Scientist: The target is dTDP-4-dehydrorhamnose 3,5-epimerase from an unclassified Pseudoalteromonas.

Target sequence: MVSTLRSLSIQDVFLSERTAFSDARGSFAKWFDEQALQPVIGHSSICQVNSSYSAQAGTLRGMHCQLGSLPEYKMVRCINGRVLDLIVDLRQHSVSFLECIQIELDTPDKMLIIPPGCAHGFLTLEEDCEMLYFHTAPYEPEHEFGVRYDDKLLSFELPIPVTVYSDKDAQFQTLPCDFDGVTI

Starting minibinder: MPEEFDPEDLEGFLELMRRYKEYWKEKYEKNPDDPEIREKYEQFLRNAKKRIAAFLKFYGLEFLLRR

A model of the two together, with the target as the first chain:
């Protein structure tokens, strides 16, 4: 199985693309390969694998990042359906501070690697979307930092309206205009 | 747009971008022969222009970019 890593416009954010193996029996594909990702996540190790299901198109989840004592990489795949994945760099003094990426995850072969200090969310573009997440740190709710997808400091241009999102995500405070980032 | 424009918000954002520019300028001046630091400084300058443009566009104020 062959995979590629491509740097994106936010520093330390990568898109991994794989080629699934197929034969007369069907197909075989890796969800995660620690050795292949070591150049970008270093000595971090996966400690949780989670999934989410979203029934409706126009469902937005996020935007979240986890602060805390251990750096958290989050890696995400869309394993059913199609989503617009959203990433913003919140790292203090980053060269890409407040840079926003929106990228379509339209096959299970695409995985985004998101470093600590970047917030992540997604907008479903179809019904019945499933996301698979690989985390290098356990969930710590008291260290979760949230930002609204439509915050004045962010520059996403969404192709369809947001029609479903949780009360928790809707209640994230707006960032102050002099927001000085997060420290990692 | 969920918020009305407040001129103090623009001033605060511009001051933040100026402080980040000074941070990167200082790194560049302390390491003038390091091509990686020079590239990061230039990348930051391009990013800062985009962030200011996006902020003004959010409020319909992009006409200020030409003045």
């Amino acid at each position: 199985m062959v995979s590629t890593l491509r740097s994106l416009s936010i520093q330390d954010v990568f898109l991994s693309e794989r080629t699934a193996f197929s034969d007369a029996r069907g197909s075989f594909a890796k969800w995660f390969d620690e050795q292949a990702l070591q150049p970008v996540i270093g000595h971090s190790s996966i400690c949780q694998v989670n999934s989410s299901y979203s029934a409706q198109a126009g469902t937005l989840r996020g935007m979240h990042c986890q602060l805390g004592s251990l750096p958290e990489y989050k890696m995400v795949r869309c394993i059913n359906g199609r989503v617009l994945d959203l990433i913003v760099d919140l790292r203090q003094h980053s060269v890409s501070f407040l840079e926003c990426i929106q990228i379509e995850l339209d096959t299970p072969d695409k995985m985004l690697i998101i470093p600590p200090g970047c917030a992540h969310g997604f907008l479903t573009l179809e019904e019945d979307c499933e996301m698979l997440y690989f985390h290098t740190a356990p969930y710590e709710p008291e260290h979760e930092f949230g930002v609204r997808y439509d915050d004045k400091l962010l520059s996403f241009e969404l192709p369809i309206p947001v029609t479903v999102y949780s009360d928790k995500d809707a209640q994230f405070q707006t960032l102050p205009c002099d927001f000085d980032g997060v420290t990692i | 747009m969920p918020e009305e424009f407040d001129p103090e918000d623009l001033e605060g954002f511009l001051e933040l971008m100026r402080r980040y520019k000074e941070y990167w300028k200082e790194k560049y001046e302390k390491n003038p022969d390091d091509p990686e630091i020079r590239e990061k400084y230039e990348q930051f300058l391009r990013n800062a222009k985009k962030r200011i443009a996006a902020f003004l566009k959010f409020y319909g104020l992009e006409f200020l970019l030409r003045r």

Colleague: All structures and effects here come from comparing computed models, and none is measured.

Scientist: What happens when the binder has Leu16 to Gly, Tyr23 to Arg and Asn47 to Arg?

Colleague: Leu16 lies against target Asp178, Phe179 and Asp180, and Tyr23 against His93. Asn47 hydrogen-bonds to the target backbone at Val95 and Phe97. The mutant is predicted to be strongly deleterious, with no reliable placement on the target. Glycine removes packing and can destabilize a helix, but any of the mutations could be responsible.

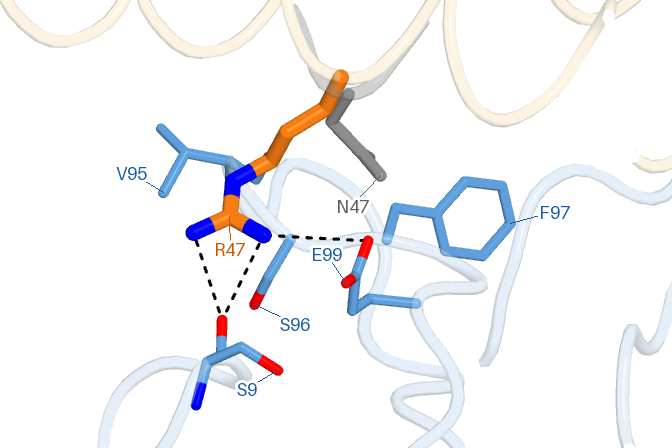
Asn47 to Arg near target Val95, Ser96 and Phe97, with the old side chain gray, the new one orange and target residues blue. Each close-up shows one of several predicted models, with close polar atoms joined by dashes; a bond that most other predictions lack is treated as absent in the text.

Scientist: And Met17 to Arg with Arg51 to Ile?

Colleague: Met17, in the first helix, touches target Phe97. Arg51, in the second, bonds to the target's Leu98 backbone and forms a salt bridge with Glu99. The predicted effect is strongly deleterious. Arg17 only grazes Phe97, and Ile51 merely rests on Leu98. Losing both nonpolar packing and polar bonds probably explains it.

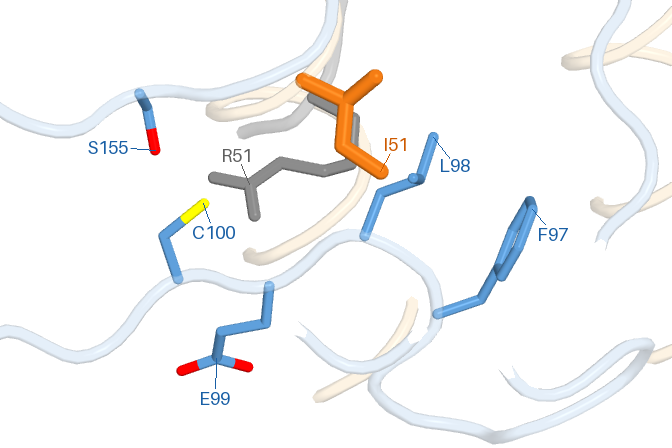
Arg51 to Ile beside target Leu98 and Glu99.

Scientist: What about Tyr20 to His and Tyr23 to Trp?

Colleague: Both sit in the first helix against target His93. Tyr20 also touches the target's Gln92 and Phe97, and hydrogen-bonds to Asp180 and the His93 backbone. This pair is predicted to be beneficial and becomes the parent, the design that carries forward. His20 keeps those bonds and adds packing on Asp180, while Trp23 stays on His93. A compact polar ring beside a broader one may fit this loop better.

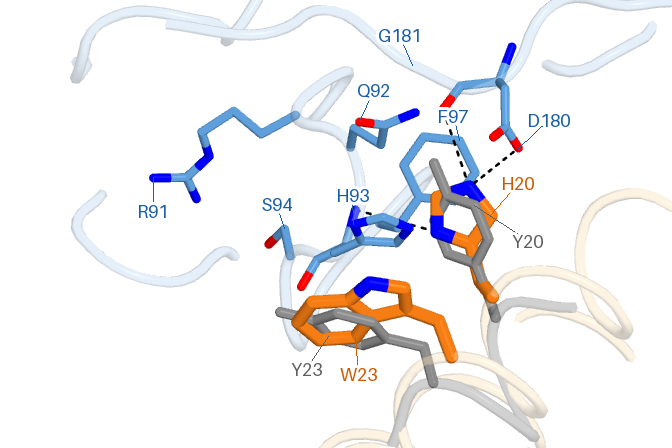
Tyr20 to His and Tyr23 to Trp around target Gln92, His93, Phe97 and Asp180.

Scientist: From there, how do Leu16 to Val, Arg51 to Gln and Phe58 to Tyr fare?

Colleague: In this parent, Leu16 touches target Phe97, Leu98 and Phe179. Arg51 bonds to target Ser155 and the backbone of Leu98 and Leu153, and Phe58 lies on Ser155 and Glu157. The combination is predicted to be beneficial, making it the new parent. Val16 meets target Asp178 and Phe179, Gln51 touches Leu98 and hydrogen-bonds to Glu99, and Tyr58 rests on Lys152. Shorter side chains at 16 and 51 may seat the helices better, though no mutation can be credited alone.

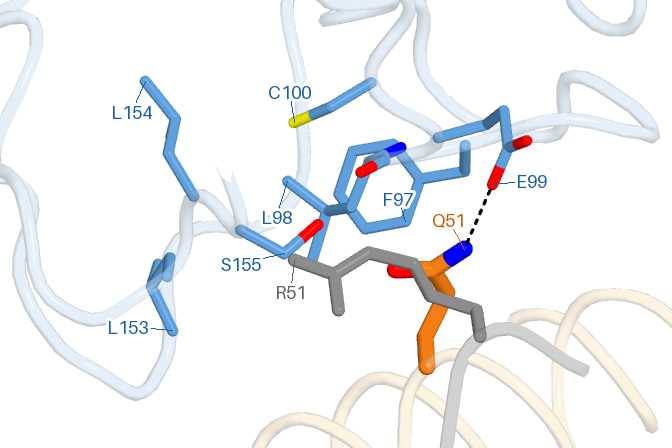
Arg51 to Gln among target Leu98, Glu99, Leu153 and Ser155.

Scientist: Suppose we take Phe13 to Trp, Lys40 to Asn and Phe44 to Asp?

Colleague: Phe13 contacts target Leu153, while Lys40 and Phe44 flank target Val95. The result is predicted to be strongly deleterious, and the model finds no convincing docked position. Aspartate is a poor partner for valine, and tryptophan may crowd its site, but both explanations are guesses.

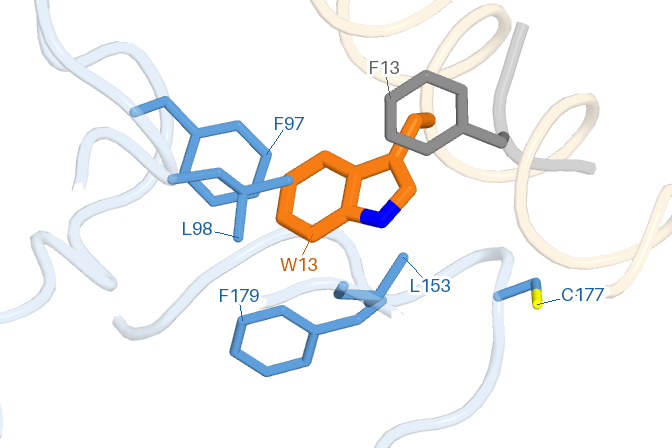
Phe13 to Trp near target Leu98, Leu153 and Phe179, with the mutant overlaid on the parent's pose.

Scientist: How about Gly12 to Ala, His20 to Tyr and Trp23 to Phe?

Colleague: Gly12 hardly reaches target Cys177 and Asp178. His20 bonds to target Asp180, and Trp23 both packs against and bonds to His93. These are predicted to be neutral, so the parent stays. Ala12 fills in against Cys177 and Asp178. Tyr20 exchanges the bond to Asp180's side chain for one to His93's backbone, and Phe23 packs without bonding. The gains and losses may cancel.

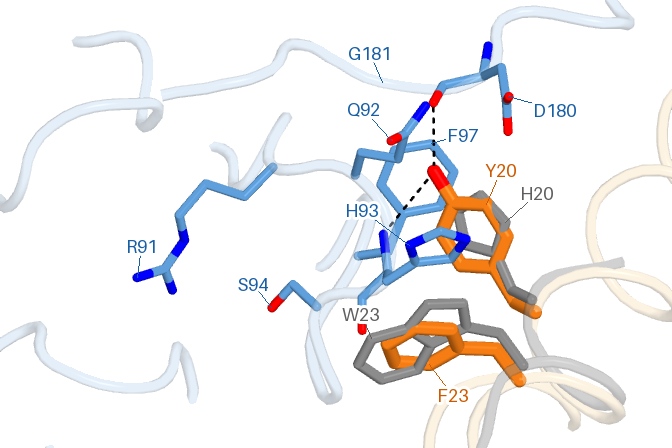
His20 to Tyr and Trp23 to Phe near target His93, Phe97 and Asp180.

Scientist: And Phe13 to Tyr with Gln51 to Leu?

Colleague: Phe13 sits on target Leu153, and Gln51 touches target Leu98 while bonding to Glu99. The prediction is strongly deleterious. Both replacements keep the packing, but the Glu99 bond disappears, as does binder Met17's contact with target Phe97. Losing the amide may matter, as may putting a hydroxyl in nonpolar surroundings.

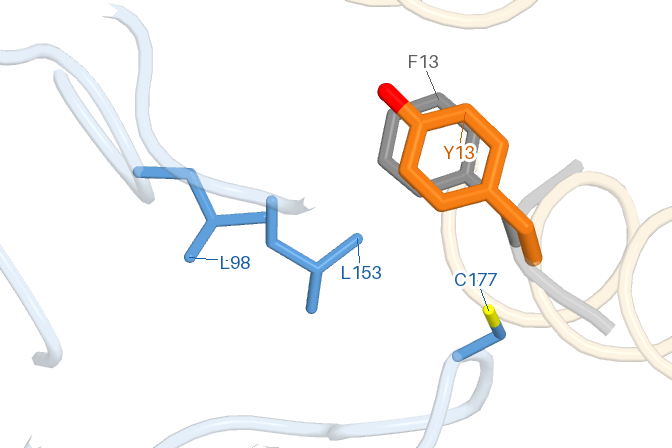
Phe13 to Tyr beside target Leu98, Leu153 and Cys177.

Scientist: What do Val16 to Ala, His20 to Tyr and Gln43 to Arg do?

Colleague: Val16 covers target Asp178 and Phe179, His20 bonds to Asp180, and Gln43 touches Val95. Together they are predicted to be strongly deleterious. Arg43 gains a bond to target Ser9's backbone, but Ala16 no longer reaches Phe179, and binder Gln51 lets go of target Glu99. Tyr20 also appears in a neutral mutant, so suspicion leans toward the small alanine or the arginine.

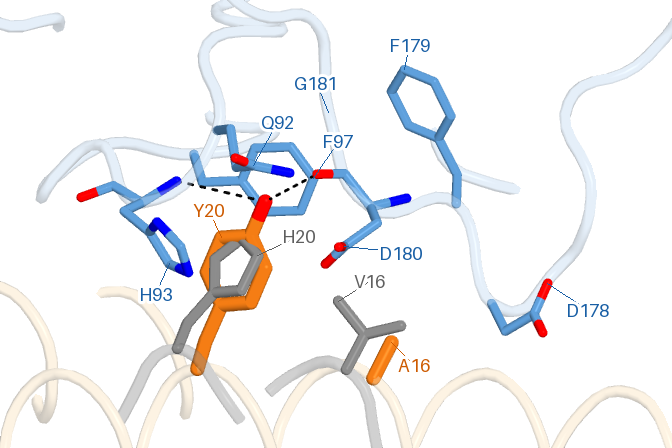
His20 to Tyr and Val16 to Ala near target His93, Asp178, Phe179 and Asp180.

Scientist: What of Gly12 to Leu, Lys40 to Tyr and Phe44 to His?

Colleague: Gly12 is at the fringe of target Cys177 and Asp178, and the other two contact target Val95. This mutant is predicted to be neutral and is not kept. Leu12 now rests on Cys177 and Asp178, Tyr40 retains Val95, and His44 only brushes it. Position 12 seems to have spare room, and filling it may offset looser packing at 44.

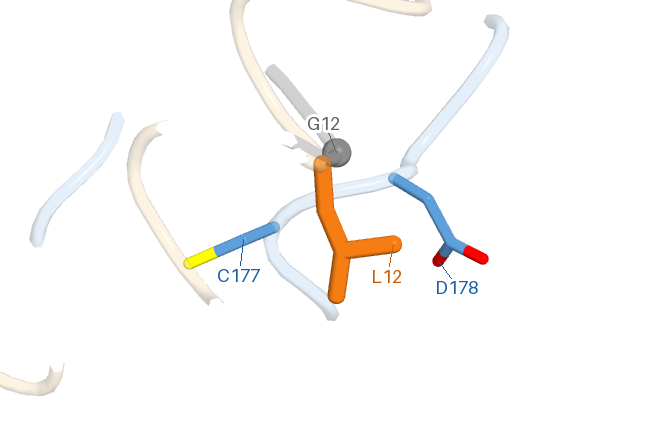
Gly12 to Leu beside target Cys177 and Asp178.

Scientist: And Asp9 to Asn, Asn47 to His and Gln51 to Tyr?

Colleague: Binder Asp9 touches target Cys177. Asn47 bonds to the target backbone at Val95 and Phe97, and Gln51 to Glu99. A strongly deleterious effect is predicted. Asn9 keeps its contact, but His47 gives up Val95 and bonds to Glu99, while Tyr51 bonds instead to target Leu153's backbone. Binder Lys50 loses its salt bridge to Glu99. The rings probably disturb this polar network.

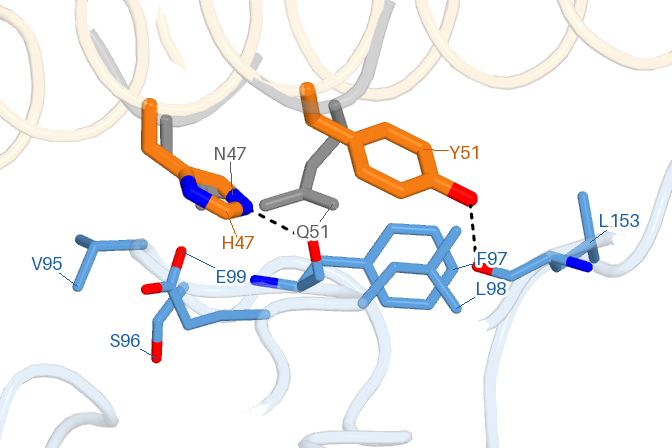
Asn47 to His and Gln51 to Tyr near target Val95, Phe97, Glu99 and Leu153.

Scientist: What if we combine Arg19 to Lys, His20 to Gln and Asn47 to Arg?

Colleague: Arg19 forms a salt bridge with target Asp180, which His20 also bonds to, and Asn47 holds the target's Val95 and Phe97 backbone. This is predicted to be strongly deleterious. Arg47 preserves the backbone bonds, but Lys19 has no lasting contact and Gln20 touches only Phe97. Releasing Asp180 is a likely cost, suggesting that similar charge or polarity cannot replace the right shape.

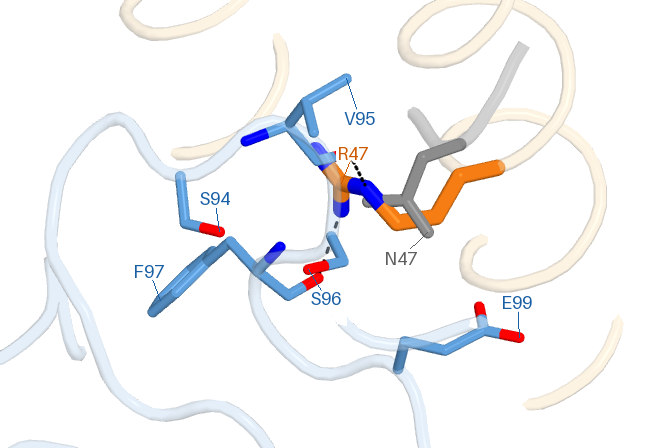
Asn47 to Arg along target Val95, Ser96 and Phe97.

Scientist: How does Gly12 to Ala do alongside Phe44 to Leu and Asn47 to His?

Colleague: Gly12 skims target Cys177 and Asp178, Phe44 lies on Val95, and Asn47 bonds to the backbone of Val95 and Phe97. The set is predicted to be deleterious. Ala12 adds packing and Leu44 keeps Val95. His47 again loses the Val95 bond and takes up Glu99, which binder Gln51 stops bonding to. That rearrangement may outweigh the added packing.

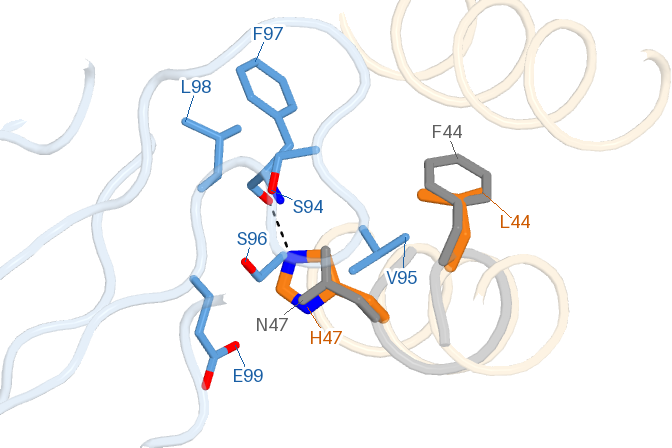
Asn47 to His and Phe44 to Leu near target Val95, Phe97 and Glu99.

Scientist: And Glu3 to Asp, Lys50 to Glu and Gln51 to Ile?

Colleague: Glu3, in the binder's opening loop, forms a salt bridge with target Lys152. Lys50 forms another with target Glu99, Gln51's partner. The predicted outcome is deleterious. Neither Asp3 nor Glu50 holds a steady contact, and Ile51 packs without bonding. Aspartate is probably too short, and Glu50 would tend to repel Glu99.

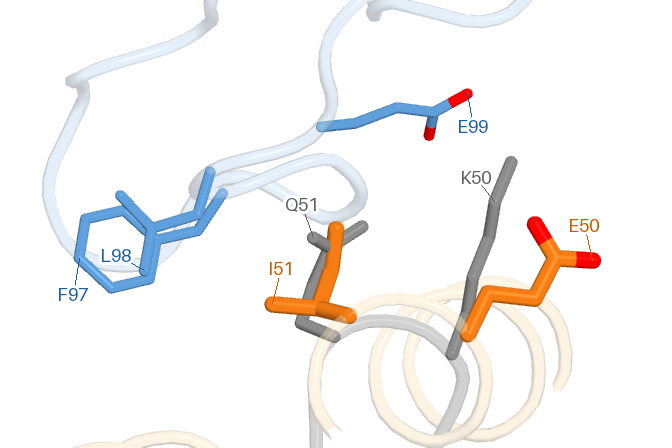
Gln51 to Ile and Lys50 to Glu near target Leu98 and Glu99.

Scientist: What about Phe44 to Trp, Asn47 to Met and Phe55 to Leu?

Colleague: Phe44 contacts target Val95, Asn47 bonds to the nearby target backbone, and Phe55 covers Leu153 and Cys177. These mutations are predicted to be strongly deleterious. Trp44 and Leu55 make only glancing contact, and Met47 packs against the loop without the backbone bonds. Poorer packing and the missing amide plausibly add up.

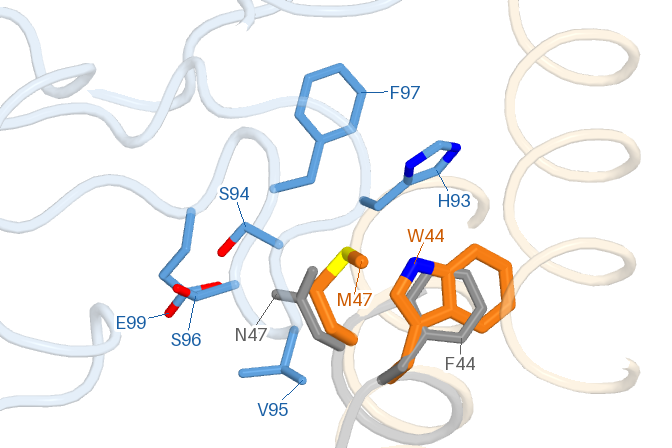
Asn47 to Met and Phe44 to Trp near target His93, Val95 and Phe97.

Scientist: And Phe44 to Tyr with Gln51 to Arg?

Colleague: Phe44 rests on target Val95, and Gln51 engages Leu98 and Glu99. The pair is predicted to be deleterious. Tyr44 keeps Val95, while Arg51 forms a salt bridge with Glu99 and bonds to target Ser155 and the Leu98 backbone. These richer contacts don't explain the decline, and either mutation could cause it.

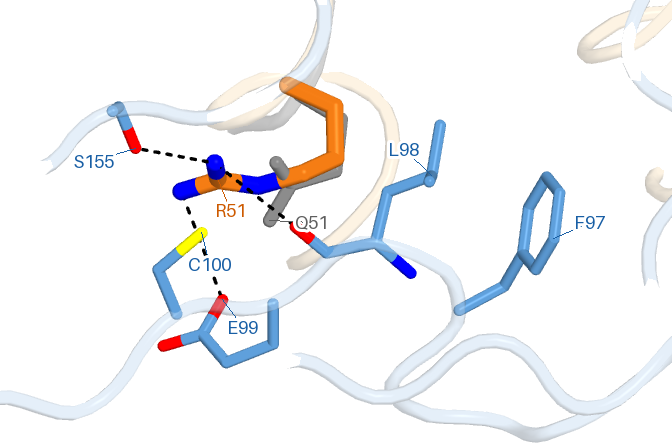
Gln51 to Arg beside target Leu98, Glu99 and Ser155.

Scientist: Which design comes out best overall?

Colleague: The one carrying Tyr20 to His, Tyr23 to Trp, Leu16 to Val, Arg51 to Gln and Phe58 to Tyr. It is predicted to be far better than the start, with a confidently modelled interface.

Final sequence: MPEEFDPEDLEGFLEVMRRHKEWWKEKYEKNPDDPEIREKYEQFLRNAKKQIAAFLKYYGLEFLLRR

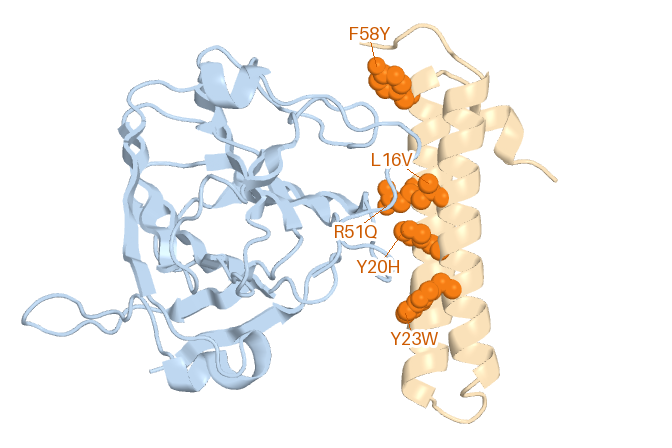
The final complex, with the target pale blue, the binder pale orange and side chains that differ from the start as orange spheres.

Scientist: So what does this target want from a binder?

Colleague: The predictions favor polar side chains that suit the target's exposed backbone and acids. Binder Asn47 bonds to the backbone of Val95 and Phe97, Lys50 and Gln51 meet Glu99, and Arg19 and a ring at 20, histidine in the best design, hold Asp180. Trp23 and Trp24 engage target His93.

Around these, they favor fitted nonpolar packing: binder Phe13 and Phe55 on target Leu153, Val16 on Phe179, Met17 on Phe97 and Phe44 on Val95. Positions 12 and 40 look more tolerant.

Mutations always come in groups here, so individual blame is uncertain. Still, the predictions argue against replacing Asn47 or Phe13, shrinking position 16 below valine, putting an acid at 44 or 50, or placing a nonpolar or aromatic side chain at 51.